# Fitting a nanobody to the strands of an LPS-assembly lipoprotein

A surface built from β-strands poses a mixed chemical problem. Its polar groups need new hydrogen-bond partners when water is displaced, while its nonpolar patches call for side chains of matching shape. The site studied here, on the LPS-assembly lipoprotein from Hyphomicrobiales, combined strands bearing threonine, valine and basic residues with a neighboring helix.

Target sequence: MSLPERGRLFRAFPRREFLVVAAALLLGGCTVRPLYMAEPTSPGGAPTGMAATLSSISVKPVTTRMAQEVRNQLVFLLNRGGAEPAQPAYYMTLVVSEAVQATATTQISNVANVPTADTLTLTGTYTLIDAKTNKPVLTGKRTVMSSFDVPQQEYAAIRAQANAQSRAARELAQFLQLAVAQDLAHHATK

Starting nanobody: QVQLQESGGGLVQAGGSLRLSCTTSGLDFDDYYLSWFRQAPGEEREFVGAIFPKGDNTDYADSVKGRFTISRDNAKNTFYLQMNSLKTEDTAVYYCAARDLSRGGYVDDPDYWGQGTQVTVSS

Predicted starting complex, target first:
Amino acid sequence: MSLPERGRLFRAFPRREFLVVAAALLLGGCTVRPLYMAEPTSPGGAPTGMAATLSSISVKPVTTRMAQEVRNQLVFLLNRGGAEPAQPAYYMTLVVSEAVQATATTQISNVANVPTADTLTLTGTYTLIDAKTNKPVLTGKRTVMSSFDVPQQEYAAIRAQANAQSRAARELAQFLQLAVAQDLAHHATK
Amino acid sequence: QVQLQESGGGLVQAGGSLRLSCTTSGLDFDDYYLSWFRQAPGEEREFVGAIFPKGDNTDYADSVKGRFTISRDNAKNTFYLQMNSLKTEDTAVYYCAARDLSRGGYVDDPDYWGQGTQVTVSS
Repeated sequence: MSLPERGRLFRAFPRREFLVVAAALLLGGCTVRPLYMAEPTSPGGAPTGMAATLSSISVKPVTTRMAQEVRNQLVFLLNRGGAEPAQPAYYMTLVVSEAVQATATTQISNVANVPTADTLTLTGTYTLIDAKTNKPVLTGKRTVMSSFDVPQQEYAAIRAQANAQSRAARELAQFLQLAVAQDLAHHATK
Repeated sequence: QVQLQESGGGLVQAGGSLRLSCTTSGLDFDDYYLSWFRQAPGEEREFVGAIFPKGDNTDYADSVKGRFTISRDNAKNTFYLQMNSLKTEDTAVYYCAARDLSRGGYVDDPDYWGQGTQVTVSS
């Protein structure tokens, strides 16, 4: 059995294999997009889609220091570091609550215990309001927890709590931005 | 498991007042966005107002703002719609509703609904 036919088989493949590849490309129209893929842009380079919708949200003022820290982080995330909207499509109300509880103690006398670790809990409740109708559209809440060591020195304990508060505020802002994006995406598929 | 039941509906003259109650079971008010809706004959159900878990924020439709007030009594598992200065256009079936805040979502798609109570405002 000789092998003289190999060259002809190569020449016979191109047209049919090209048509099969072309047909497969035409049939592969079902695409799945990650929520945070690069957004399509309009003429002029402005973002479109979810990024444009998130950047159209104006977060209303808040009154507590912890709420302000969460709001600042959330505004940064919604605008992707850009300016807040001049004509928002949505307003957001934000309510932040904070609780700190001792989760470990050391006994220093018969009648006294001293905390050695605390748990910080932040809860953010949001409502998204349509700016044209002034009606609420979306609502929900997210909760984060952060544990931290409580040093015996007062100055070090103050810094440890401040650091935990900053970490919790950043994490909560990320969860809130994701929650709003998920809620908006779910409505679009209805 | 979660149940809502409206009461307090009825007939009232224009300019009068009425208080609706929503008695709940199987939910913790601190975890829910509590709201009232209404539906007039031949119309879509519309948002009336809502109250946040802590009771310090309320939202109202423009058509009822200043006339209606939402409140709650956590000890009785009940929340209320106080309706004052009633108008004939307030005639509708009123529904209470609850949205689980831990899931999040659209306020016009609550997780739970009451059965409704009729309010009729005569001139």

Residues are numbered sequentially along each chain, not by an antibody convention. Every structure and outcome below was computed, and none was measured in a laboratory. A script chose each mutation and applied it to the best design so far, against which the mutant was then compared.

## 1. D109E

Lengthening the binder's CDR3 residue Asp109 to glutamate left predicted binding essentially unchanged. The aspartate had formed a salt bridge with target Lys190, whereas Glu109 found no steady partner. Elsewhere, binder Phe52 met target Pro136, and binder Asp59 paired with target Lys135, although binder Lys65 brought a like charge near that same lysine. Gains and losses may have cancelled, and Asp109 was kept.

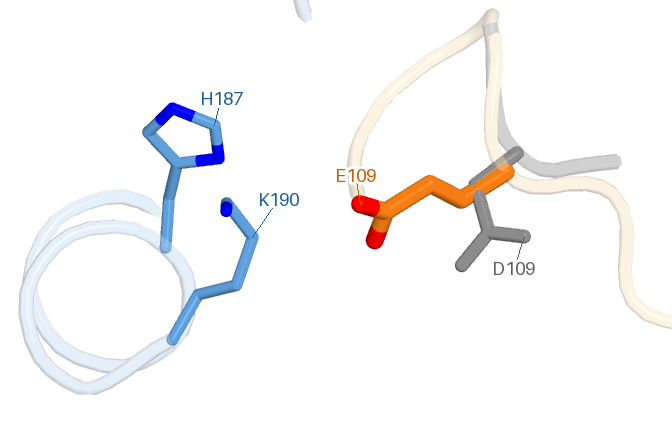
D109E near target His187 and Lys190, with the old side chain in gray, the new one in orange and target residues in blue. The close-ups each come from a single predicted structure, whose polar contacts are dashed; the description keeps to bonds found in a majority of the models.

## 2. V107T

The CDR3 mutant V107T came out far behind in the prediction. Val107 had nestled against target Pro136, Val137, Leu138 and Thr139, with a main-chain hydrogen bond to Val137. With threonine, the nanobody could not be placed reliably. The two side chains have nearly the same shape, so the likely cost was putting a hydroxyl into a largely nonpolar contact.

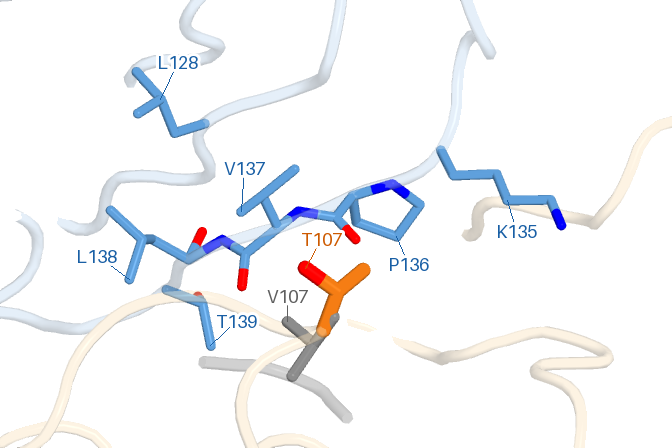
V107T laid onto the earlier design's pose, beside target Pro136, Val137, Leu138 and Thr139.

## 3. G105I

G105I, also in CDR3, was strongly disfavored by the calculation. The backbone of Gly105 had hydrogen-bonded to that of target Thr139, and the mutant had no well-defined binding mode. Such a close approach of main chains may leave little room for a branched side chain.

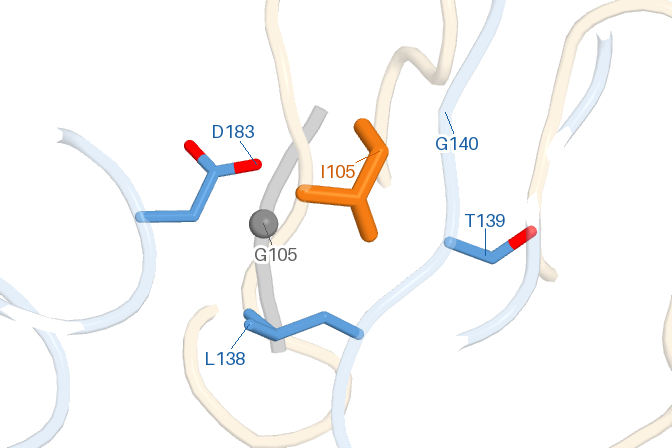
G105I with target Leu138, Thr139, Gly140 and Asp183.

## 4. D30L

In CDR1, D30L made no appreciable difference to predicted binding. Asp30 had a hydrogen bond through its backbone to target Lys141, while Leu30 only grazed that residue. Neither this bond nor the negative charge appeared essential, but leucine offered no advantage and was not adopted.

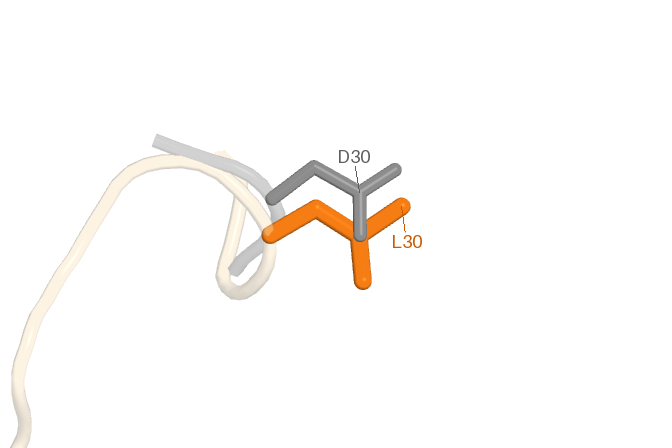
D30L, with no target residue close enough to be drawn.

## 5. G104L

The G104L mutant was predicted to bind far worse. Gly104 in CDR3 had only brushed target Tyr126, Thr139, Gly140 and Asp183, yet with leucine no convincing complex emerged. Light contact need not mean spare room: leucine may have crowded these neighbors or prevented a backbone bend that glycine allows.

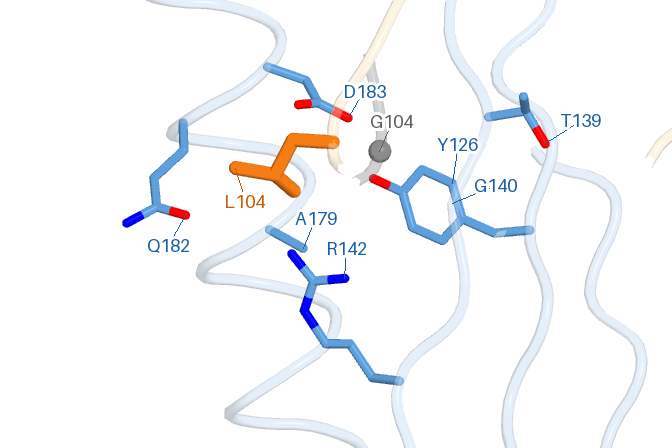
G104L amid target residues including Tyr126, Thr139, Gly140 and Asp183.

## 6. Y33S

Predicted binding was sharply reduced by Y33S in CDR1. Tyr33 had rested against target Thr139, and with serine the nanobody's position became uncertain. Serine retains a hydroxyl but lacks the broad ring, which probably helped cover the threonine.

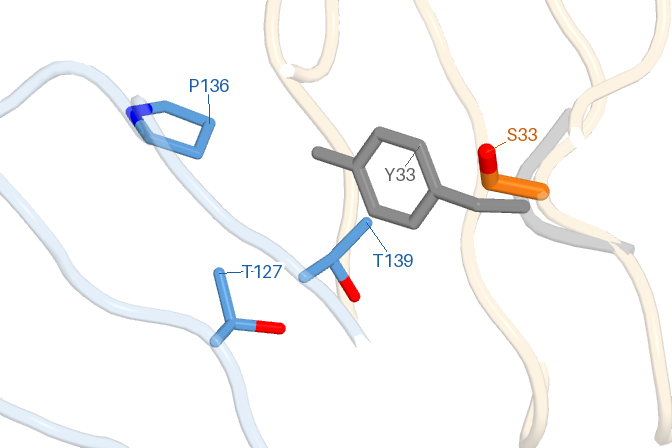
Y33S with target Thr127, Pro136 and Thr139.

## 7. Y33R

Y33R placed arginine at the same position and also fell far behind in the prediction. The tyrosine's contact with target Thr139 again gave way to a poorly defined complex. Since neither a small polar residue nor a long charged one could substitute, the flat aromatic shape seemed to matter. The starting nanobody remained the best design so far.

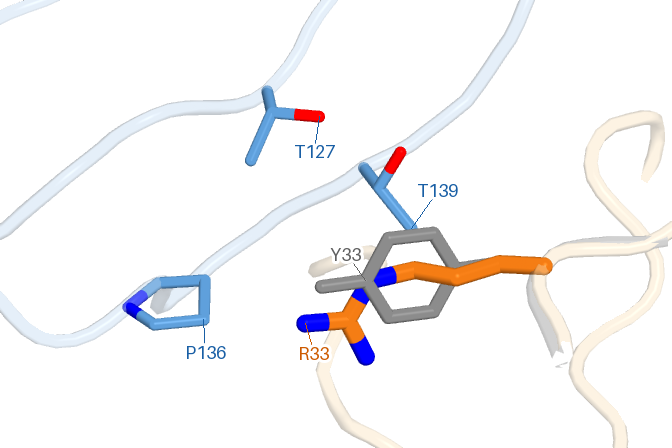
Y33R superimposed on the earlier design's pose, near target Thr127, Pro136 and Thr139.

## 8. Y106R

With Y106R in CDR3, predicted binding improved. Tyr106 had lain against target Val137, Leu138 and His187. Arg106 instead hydrogen-bonded to His187 and ran alongside target Lys190. In CDR2, binder Phe52 gained contact with target Thr93 and Val95, and binder Asn57 with Val95. Meanwhile, binder Asp59 left target Pro136, and binder Ser102 lost its backbone hydrogen bond to target Arg142.

These scattered changes suggested that exchanging a rigid ring for a flexible polar chain let the whole nanobody settle differently. The mutant became the best design so far.

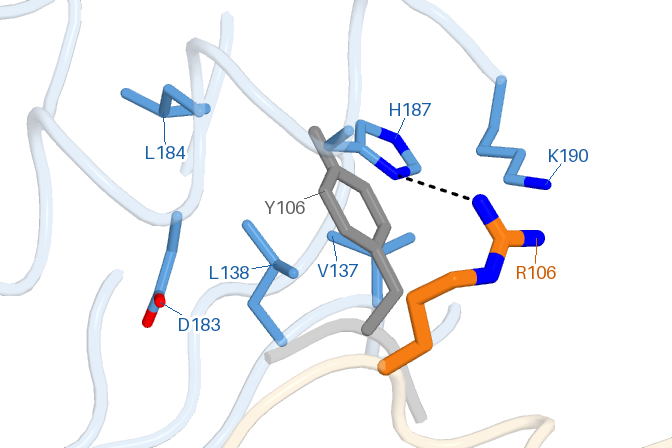
Y106R with target residues including Val137, Leu138, His187 and Lys190.

## 9. K54I

Adding K54I in CDR2 reduced predicted binding. Lys54 had only skimmed target Val95 and Ser97, and isoleucine pressed more closely against both. However, binder Phe52 lost its contacts with target Thr93 and Val95. Closer packing at one position may have displaced the rest of the loop, and lysine was retained.

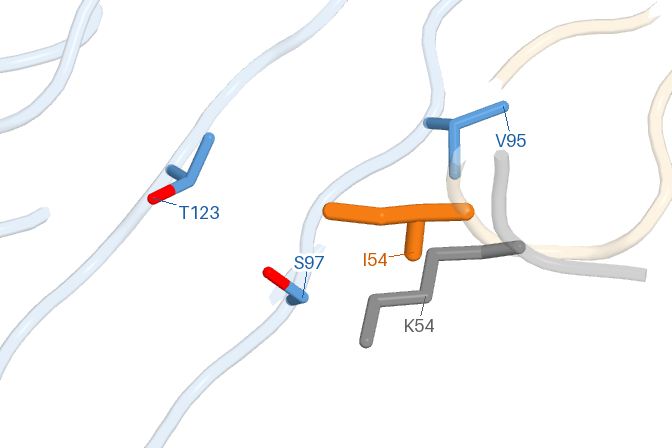
K54I beside target Val95, Ser97 and Thr123.

## 10. G105L

The calculation heavily disfavored G105L. Where Gly105 had paired its backbone with target Thr139, leucine left the nanobody without a dependable placement. Leucine branches farther from the backbone than isoleucine, so the difficulty at this CDR3 position was probably not β-branching alone.

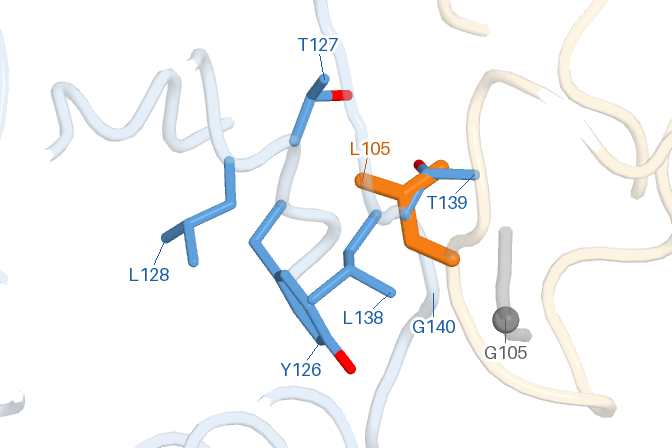
G105L laid onto the earlier design's pose, with target residues including Leu138, Thr139 and Gly140.

## 11. F52I

The CDR2 mutant F52I came out ahead in the prediction. Phe52 had spread across target Thr93, Val95, Thr125, Tyr126 and Thr127. Ile52 sat against Thr125 alone, and binder Lys54 now settled onto target Ser97.

A compact hydrophobic side chain may have suited this threonine-rich surface better than a broad ring, even though it touched less of it. F52I was carried forward, making Y106R/F52I the best design so far.

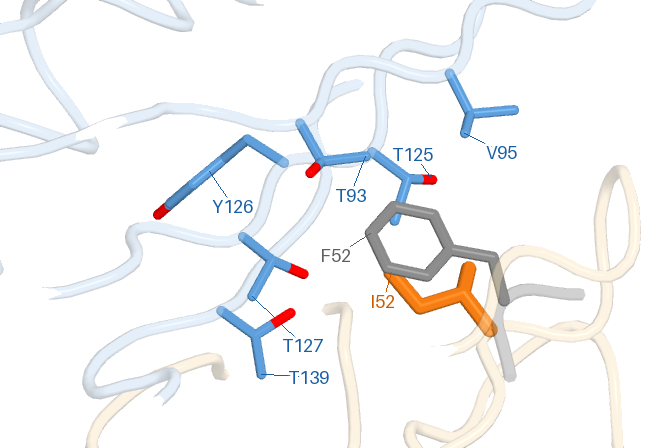
F52I with target residues including Thr93, Val95, Thr125 and Thr127.

## 12. N57S

N57S, also in CDR2, was predicted to bind about as well as the best design so far. Asn57 had leaned on target Val95, while the shorter serine scarcely reached Thr93 and Val95. The contact between binder Lys54 and target Ser97 also disappeared, so it probably did not explain the gain from F52I by itself. Asn57 stayed.

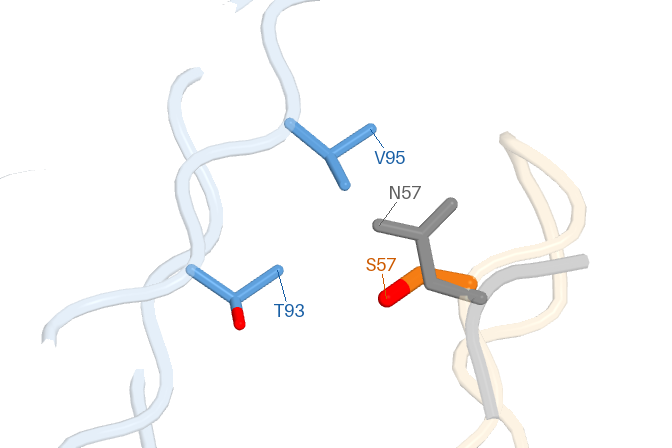
N57S next to target Thr93 and Val95.

## 13. R106S

Shortening CDR3 residue Arg106 to serine left predicted binding about the same. In the best design so far, the arginine lay against target Lys190, with like charges close together, and no longer showed its hydrogen bond to His187. Serine made only glancing contact with target Val137, Leu138 and Lys190, and binder Arg99 lost its packing against target Thr139.

Relief of repulsion may have offset the lost packing. The result also hinted that Y106R had helped more by removing tyrosine than by supplying arginine. Arg106 was kept.

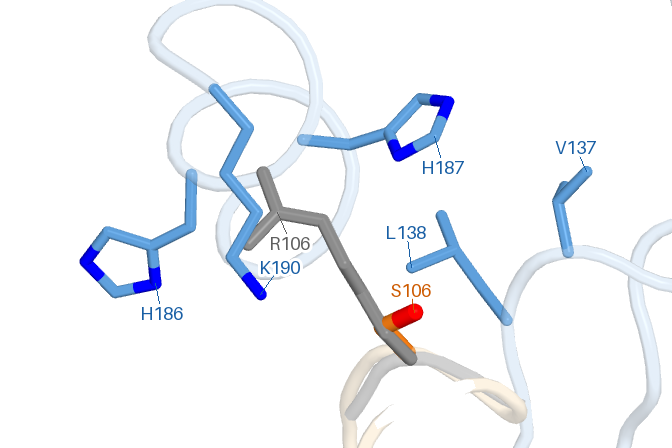
R106S with target Val137, Leu138, His186, His187 and Lys190.

## 14. V107L

V107L caused a large drop in predicted binding. Valine's fit along target Pro136 to Thr139, including its backbone bond to Val137, was replaced by an unresolved binding mode. Leucine is nonpolar but larger, whereas threonine had matched the shape but added polarity. Together they suggested that this CDR3 position depended on both size and hydrophobicity.

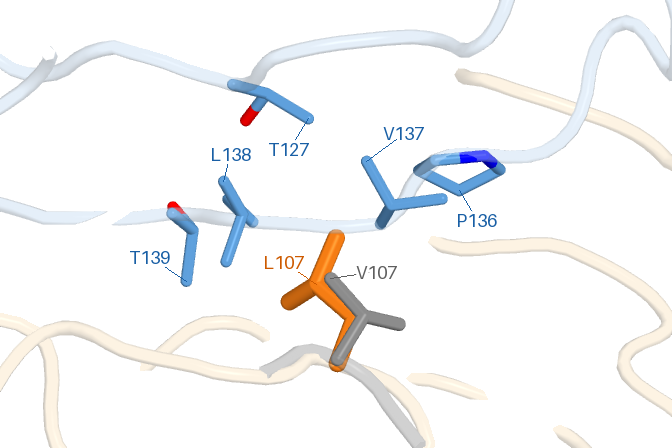
V107L with target Thr127 and the stretch from Pro136 to Thr139.

## 15. G105T

The G105T mutant was predicted to bind much worse. Thr105 preserved glycine's backbone hydrogen bond with target Thr139 and added contact with target Asp183, while binder Lys54 parted from target Ser97. These contacts did not explain so large a loss. Taken with isoleucine and leucine, threonine suggested that CDR3 relied on glycine's small size or backbone freedom here.

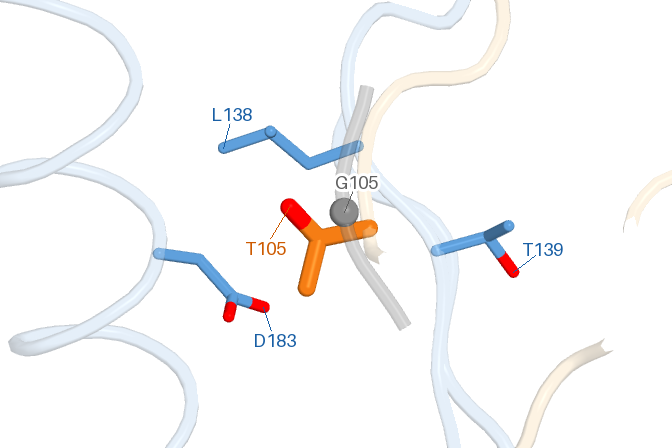
G105T beside target Leu138, Thr139 and Asp183.

## 16. R99H

R99H in CDR3 came out level in the prediction. Arg99 had lain against target Thr139, which histidine touched only faintly. That contact apparently contributed little, and the mutation was not carried forward.

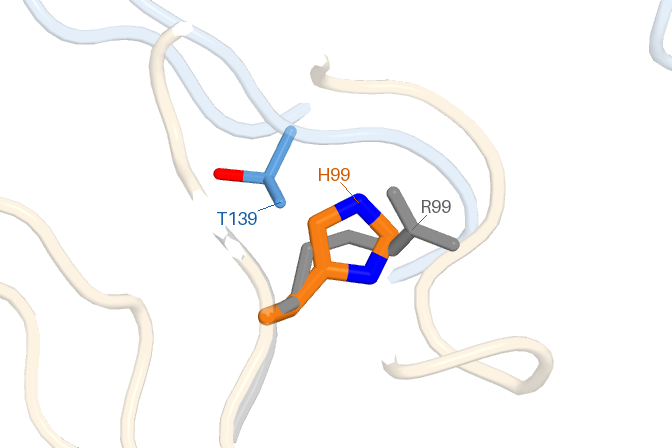
R99H near target Thr139.

## The resulting design

The best design overall was Y106R/F52I. It was predicted to bind far better than the starting nanobody, and its interface was modelled with confidence.

Final sequence: QVQLQESGGGLVQAGGSLRLSCTTSGLDFDDYYLSWFRQAPGEEREFVGAIIPKGDNTDYADSVKGRFTISRDNAKNTFYLQMNSLKTEDTAVYYCAARDLSRGGRVDDPDYWGQGTQVTVSS

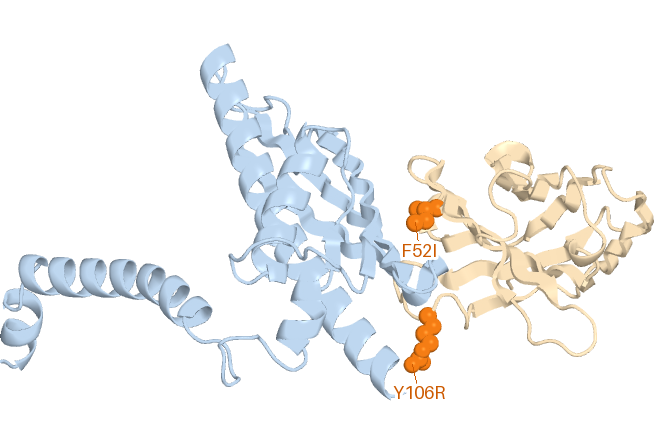
The whole final complex, with the target in pale blue, the binder in pale orange and the side chains changed by Y106R/F52I as orange spheres.

## What this target wants from a binder

The predictions favored a CDR3 that paired its backbone with a target strand: binder Leu101 with Lys141, Gly105 with Thr139, and Val107 with Val137. They preferred glycine at binder positions 104 and 105, compact nonpolar valine at 107, and the ring of Tyr33 over target Thr139. Around this core, binder Asp31 formed a salt bridge with target Lys141, and framework residues Phe47 and Asp62 met target Pro136 and Asn134, respectively. Like Leu101, these supporting binder residues were never varied.

Beside the core, the calculation favored isoleucine over phenylalanine at binder position 52 and a nonaromatic polar residue at 106, where arginine and serine fared alike. Positions 30, 57, 99 and 109 each tolerated the one substitution tried, without gain. The changes to avoid, according to the predictions, were adding bulk at either glycine, making Val107 larger or more polar, removing the ring of Tyr33, and exchanging Lys54 for hydrophobic isoleucine.